Interviewer: The target is the transcription factor Pcc1 from Methanotorris: MKVRFKMNIPSKEEICESLKVDNTSEGIIIKVNCKQNNMEVYIETHSIGSLKNALDDLFVNYSMGESIVKIARD

The starting antibody Fv, with its heavy (HC) and light (LC) chains each numbered sequentially, is: VH: EVQLVESGAEVKKPGASVKVSCKASGYTFTNDFMHWVRQAPGQRLEWMGWIFVFLDIKKYSQKFQDRVTITRDTSASTAYMELSSLRSEDTAIYYCARLLLFGFLEVDDSPVDYFAYWGQGTLVTVSS VL: QSALTQPASVSGSPGQSITISCTGTSSDIGGYGDVSWFQQHPGKAPKLMLYDDSTRPSGVSSRFSGSKSGNTASLTISGLQAEDEADYYCSSYAIFGEVVFGGGTKLTVL

Designer: Every structure and binding verdict here comes from computed models, not from measurement.

Interviewer: Does a mutant with HC F104Q and LC G31S bind more tightly than the starting design?

Designer: No, it is predicted to bind about as tightly, so neither swap stays. In CDR-H3, HC F104 lies against target R4, F5 and K6. Glutamine gives up that packing but keeps the backbone hydrogen bond to K6, which may matter more than the ring. LC S31 loses the glycine's faint contacts, while LC F96 shifts from target E66 to I9 and F59.

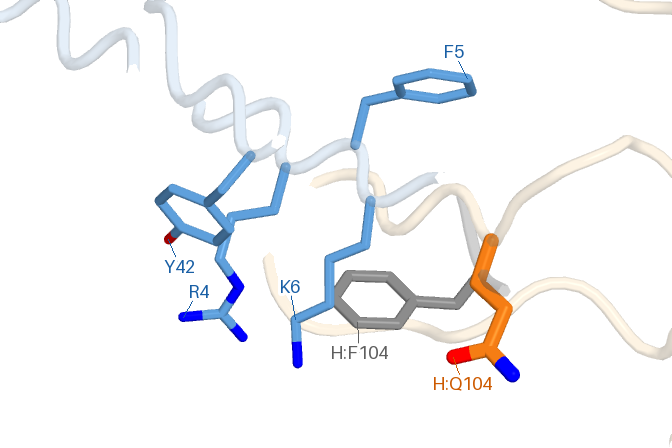
HC F104Q beside target R4, F5, K6 and Y42, with the old side chain gray, the new one orange and target residues blue. In every panel, a dashed line is a polar contact in that particular model; the discussion ignores those that don't recur across predictions.

Interviewer: How would HC G103P change the interaction?

Designer: It likely wouldn't, and it is left out. The glycine only grazes target K6 and M7. Proline settles against target F5, but HC L105 loses its own contact there, so gain and loss may cancel.

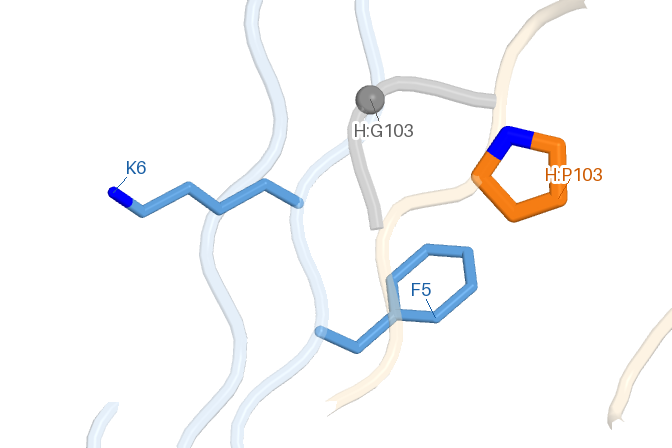
HC G103P near target F5 and K6, with the old binder laid onto the new pose.

Interviewer: What is the impact of LC Y93K on the bound state?

Designer: The modelled bound state is essentially unaltered, so the starting design remains the current lead. This CDR-L3 tyrosine rests on target P10. Lysine's long chain does too, and it adds a hydrogen bond to the backbone of target N8, without evident benefit.

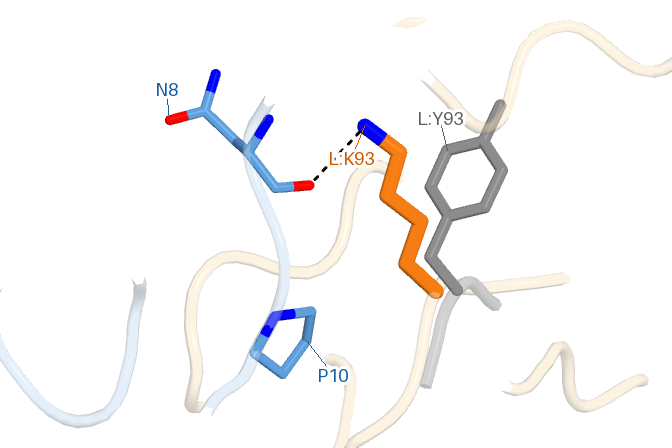
LC Y93K with target N8 and P10.

Interviewer: What happens when the binder carries HC L105D and LC G31N?

Designer: Predicted binding deteriorates, and both are dropped. The mutant has no reliable pose, so its contacts can't be read. HC L105 sits against target F5, and a charged aspartate plausibly suits that greasy spot poorly. LC G31 only brushes the target, but its swap could contribute too.

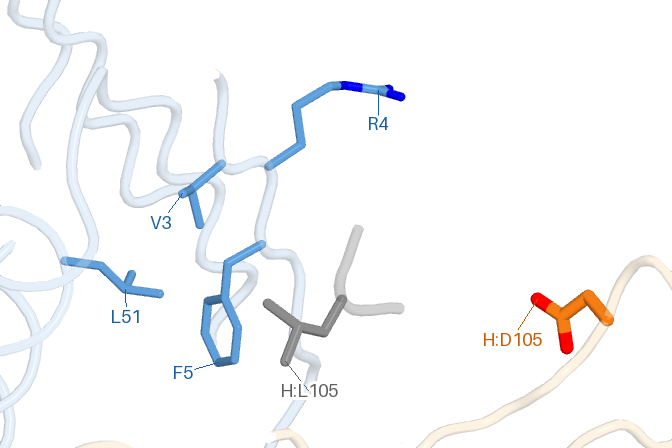
HC L105D near target V3, R4, F5 and L51, with the mutant laid onto the earlier design's pose.

Interviewer: Would HC L105I with LC Y32F bind more weakly than the current lead, or more strongly?

Designer: More strongly, the models suggest, and this becomes the current lead. HC I105 stays hydrophobic but meets target L51 instead of F5. In CDR-L1, removing the tyrosine hydroxyl costs a hydrogen bond and packing with target Q36, but LC F32 keeps N38 and reaches I9 and P10. Both swaps find new nonpolar partners, though I can't divide the credit.

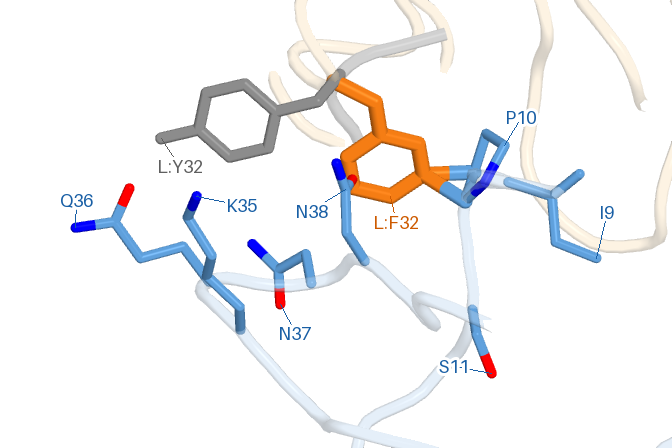
LC Y32F among target I9, P10, S11, K35, Q36, N37 and N38.

Interviewer: Does adding HC F54Y and LC F96L tighten binding?

Designer: No, predicted binding is far weaker, with no dependable pose, so the current lead stands. In CDR-H2, HC F54 nestles among target I48, L51, K52 and L55, where a hydroxyl might lack a partner. LC F96 spans target I15, E66 and K70, which leucine might be too small to do. Either swap could be responsible.

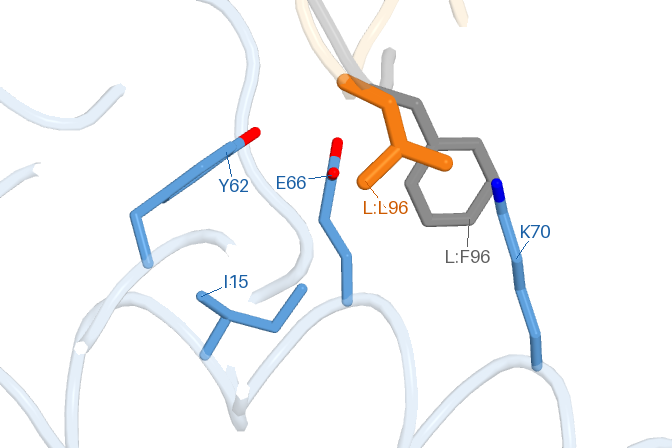
LC F96L near target I15, Y62, E66 and K70, with the mutant laid onto the earlier design's pose.

Interviewer: How would LC F96N alone affect the interaction?

Designer: It is expected to weaken it, and phenylalanine stays. Again the pose is uncertain, but this time one swap is responsible. Small, polar asparagine probably can't replace the ring's packing on target I15, E66 and K70. A need for a broad nonpolar surface would fit the leucine mutant too.

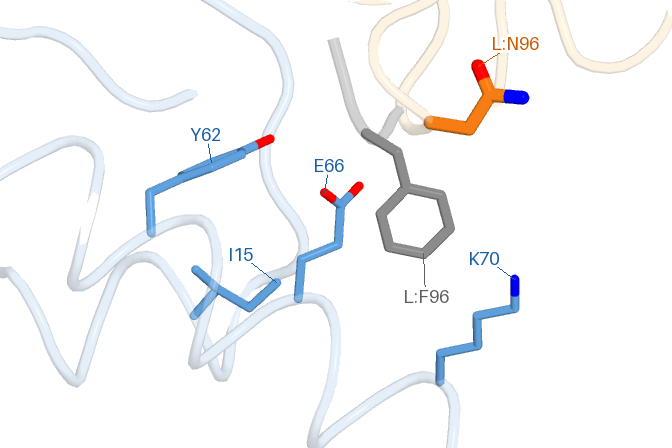
LC F96N with target I15, Y62, E66 and K70.

Interviewer: How would you characterise the effect of HC L55I on the bound state?

Designer: The computed bound state is stabilised, making this the current lead. Leucine and isoleucine both lie against target K52, L55 and F59, so the contacts don't explain the gain. Branching nearer the backbone may fit this helix face better.

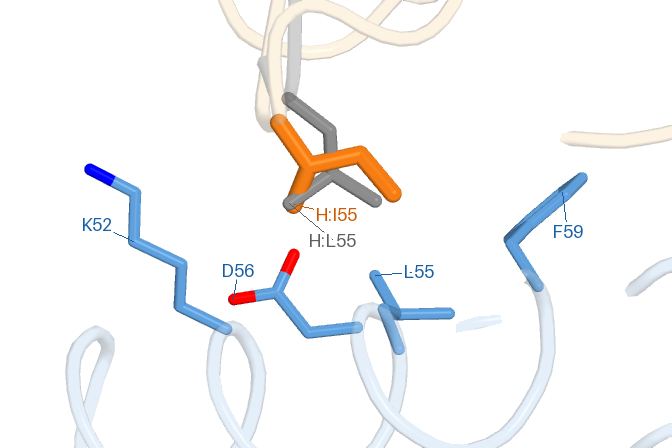
HC L55I against target K52, L55, D56 and F59.

Interviewer: What happens to binding with HC F54L and LC G31S?

Designer: It probably deteriorates, so neither is kept. HC L54 still reaches target L51 and K52 but loses I48 and L55, which the ring covered. LC position 31 has no lasting contact before or after, so I suspect the smaller HC side chain.

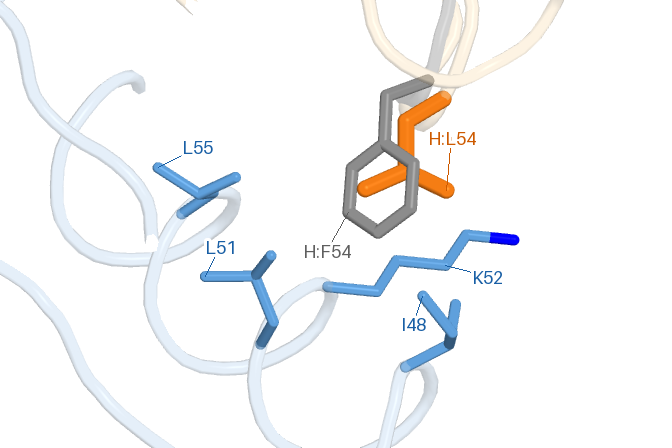
HC F54L with target I48, L51, K52 and L55.

Interviewer: Would HC F52Y with LC D28L be weaker or stronger?

Designer: Much weaker in the prediction, with no trustworthy pose, and both are discarded. HC F52 fits against target F5, L55 and F59, a hydrophobic cluster where burying a hydroxyl could be costly. LC D28 has no stable target contact, but leucine might disturb its loop, so the cause remains open.

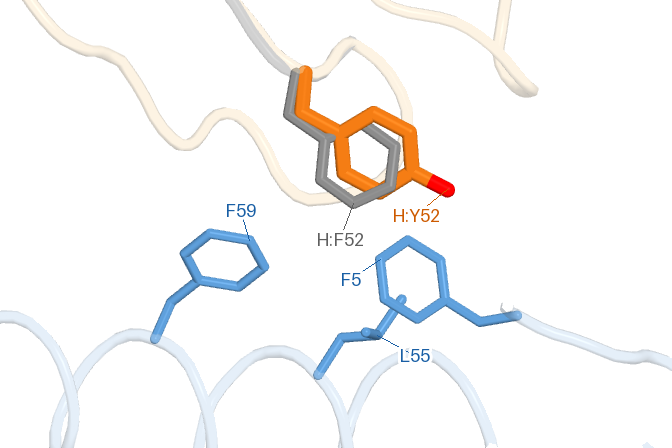
HC F52Y near target F5, L55 and F59, with the mutant laid onto the earlier design's pose.

Interviewer: Does the LC D34E mutant bind more tightly than the current lead?

Designer: No, about equally in the models, so aspartate stays. It makes no consistent contact from CDR-L1, and the longer glutamate just skims target N8, apparently too lightly to matter.

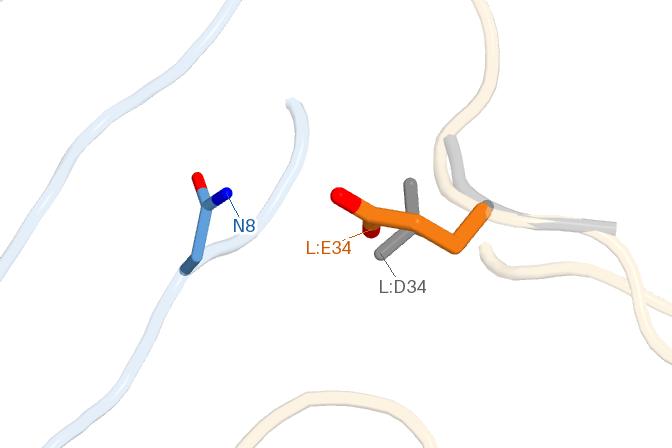
LC D34E beside target N8.

Interviewer: How would HC E106I with LC G31S change the interaction?

Designer: It likely wouldn't, and the current lead is unchanged. HC E106 forms salt bridges with target R4 and K6. Isoleucine packs against those side chains instead and preserves the backbone hydrogen bond to R4, so packing may substitute for charge here. LC S31 only grazes target P10 and N37.

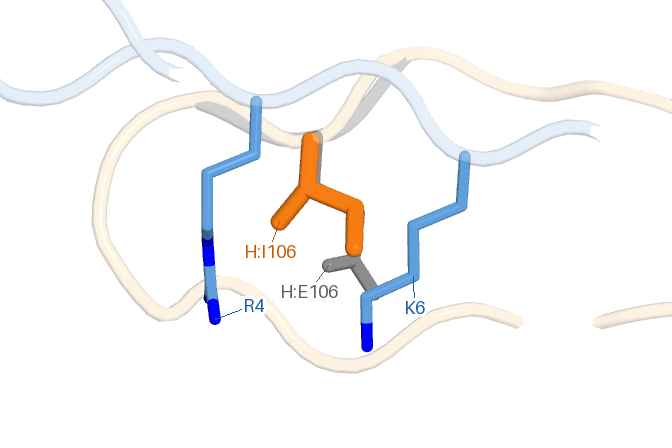
HC E106I with target R4 and K6.

Interviewer: What do HC G103R and HC V107T do to the bound state?

Designer: They strongly destabilise it in the prediction, and neither is adopted. HC R103 finds no steady partner, and HC T107, like the valine, makes only glancing contacts. More tellingly, HC F102, F104 and D108 lose their backbone hydrogen bonds to target N8, K6 and K2, respectively. HC D108 gains a salt bridge to target R4, and LC Y93 meets target N8, but that seems poor compensation for unzipping CDR-H3 from the strand. Either swap could trigger it.

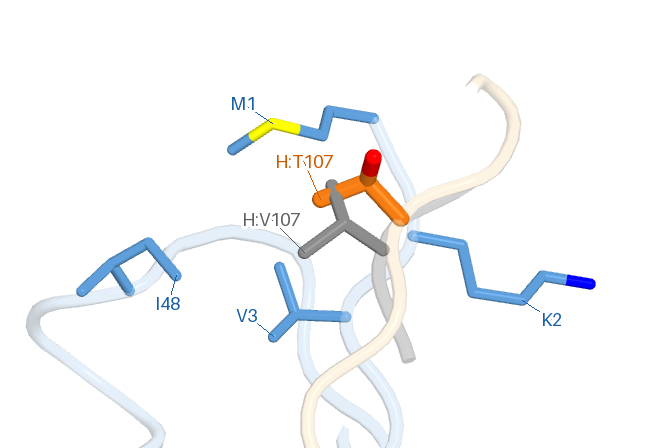
HC V107T near target M1, K2, V3 and I48.

Interviewer: What happens when the binder carries LC G97R?

Designer: Predicted binding deteriorates sharply, so glycine stays. It lies just within reach of target Y62, next to LC F96. With no credible pose I can only infer that arginine is too bulky, or that this CDR-L3 turn needs glycine's backbone freedom.

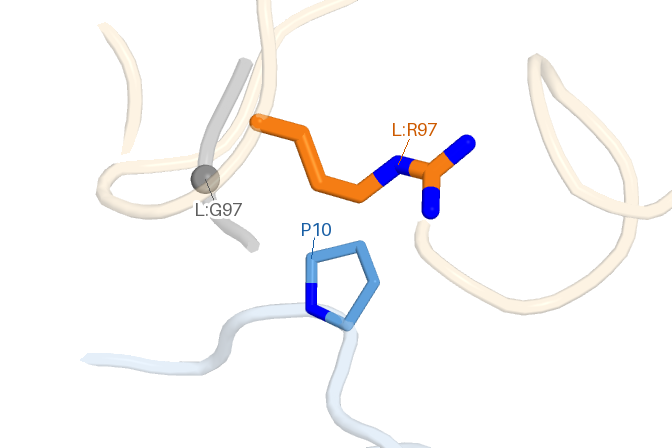
LC G97R with target P10.

Interviewer: Would HC I57F with HC K59E be weaker or stronger than the current lead?

Designer: Stronger, most likely, and it takes over as the current lead. HC I57 hardly reaches target F59, whereas phenylalanine packs against both F59 and S63. At HC position 59, lysine pairs with target E66 but sits near the like charge of K70, and glutamate reverses that arrangement. Elsewhere, LC F96 gains target V69 and HC I55 loses target K52. The added packing is a plausible explanation, but neither swap is tested alone.

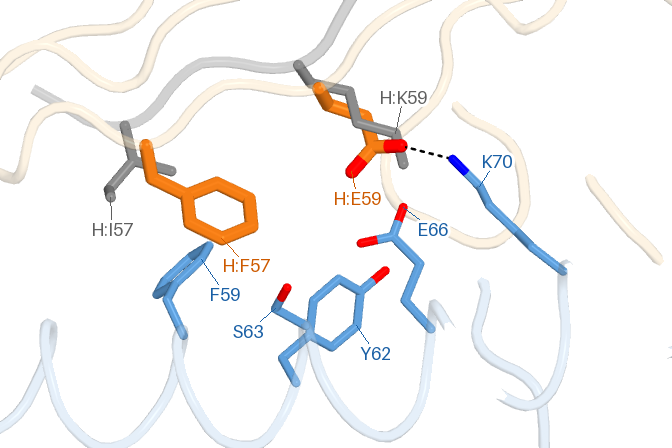
HC K59E and HC I57F with target F59, Y62, S63, E66 and K70.

Interviewer: Do HC G103E and HC E106Q make binding tighter?

Designer: No, it is predicted to be far looser, and both are rejected. HC Q106 loses the salt bridge and backbone hydrogen bond to target R4, while HC E103 merely brushes target K6, M7 and N8. New packing by HC I55, F102 and V107 on target D56, N8 and V3, respectively, doesn't compensate. Since the isoleucine mutant copes without charge at HC 106, I suspect the lost backbone bond, or a long, charged residue at HC 103.

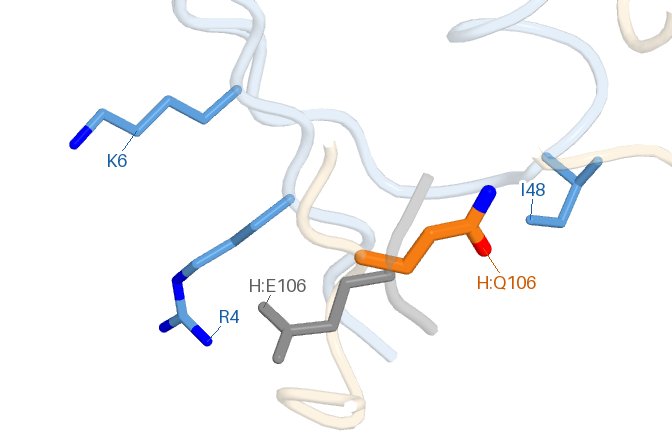
HC E106Q near target R4, K6 and I48.

Interviewer: Which design comes out best overall?

Designer: The one carrying HC L55I, I57F, K59E and L105I with LC Y32F. It has a confidently modelled interface and is predicted to bind far better than the start.

Its sequence is: VH: EVQLVESGAEVKKPGASVKVSCKASGYTFTNDFMHWVRQAPGQRLEWMGWIFVFIDFKEYSQKFQDRVTITRDTSASTAYMELSSLRSEDTAIYYCARLLLFGFIEVDDSPVDYFAYWGQGTLVTVSS VL: QSALTQPASVSGSPGQSITISCTGTSSDIGGFGDVSWFQQHPGKAPKLMLYDDSTRPSGVSSRFSGSKSGNTASLTISGLQAEDEADYYCSSYAIFGEVVFGGGTKLTVL

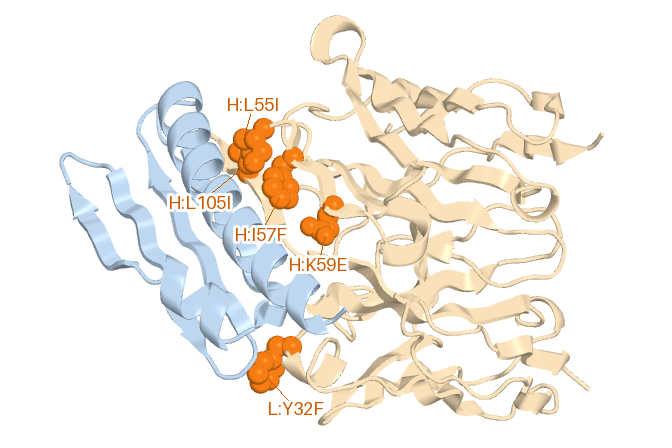
The whole final complex, with the target pale blue, the binder pale orange and side chains that differ from the start as orange spheres.

Interviewer: What does this target want from a binder?

Designer: The predictions favor a CDR-H3 that runs along the target's first strand, with HC 102, 104, 106 and 108 bonding backbone to backbone with N8, K6, R4 and K2. The side chains at HC 104 and 106 seem replaceable where those bonds survive. HC 103 accepts glycine or proline, while both mutants with a long, charged residue there fare badly, each alongside another swap.

They also favor nonpolar cover for the target's helical face from I48 to F59: phenylalanine at HC 52, 54 and 57, and isoleucine at HC 55 and 105. In the light chain, the preference is for F96 against target I15, E66, V69 and K70, glycine beside it at 97, and F32 near target N38. Acidic residues border this core in the final model, with HC E59 and LC E98 meeting target K70, and HC E106 and D109 meeting target R4.

The models argue against a small polar residue at LC 96 and arginine at LC 97. Less certainly, because those swaps come in pairs, they discourage hydroxyls at HC 52 and 54, a smaller side chain at HC 54 and charge at HC 105.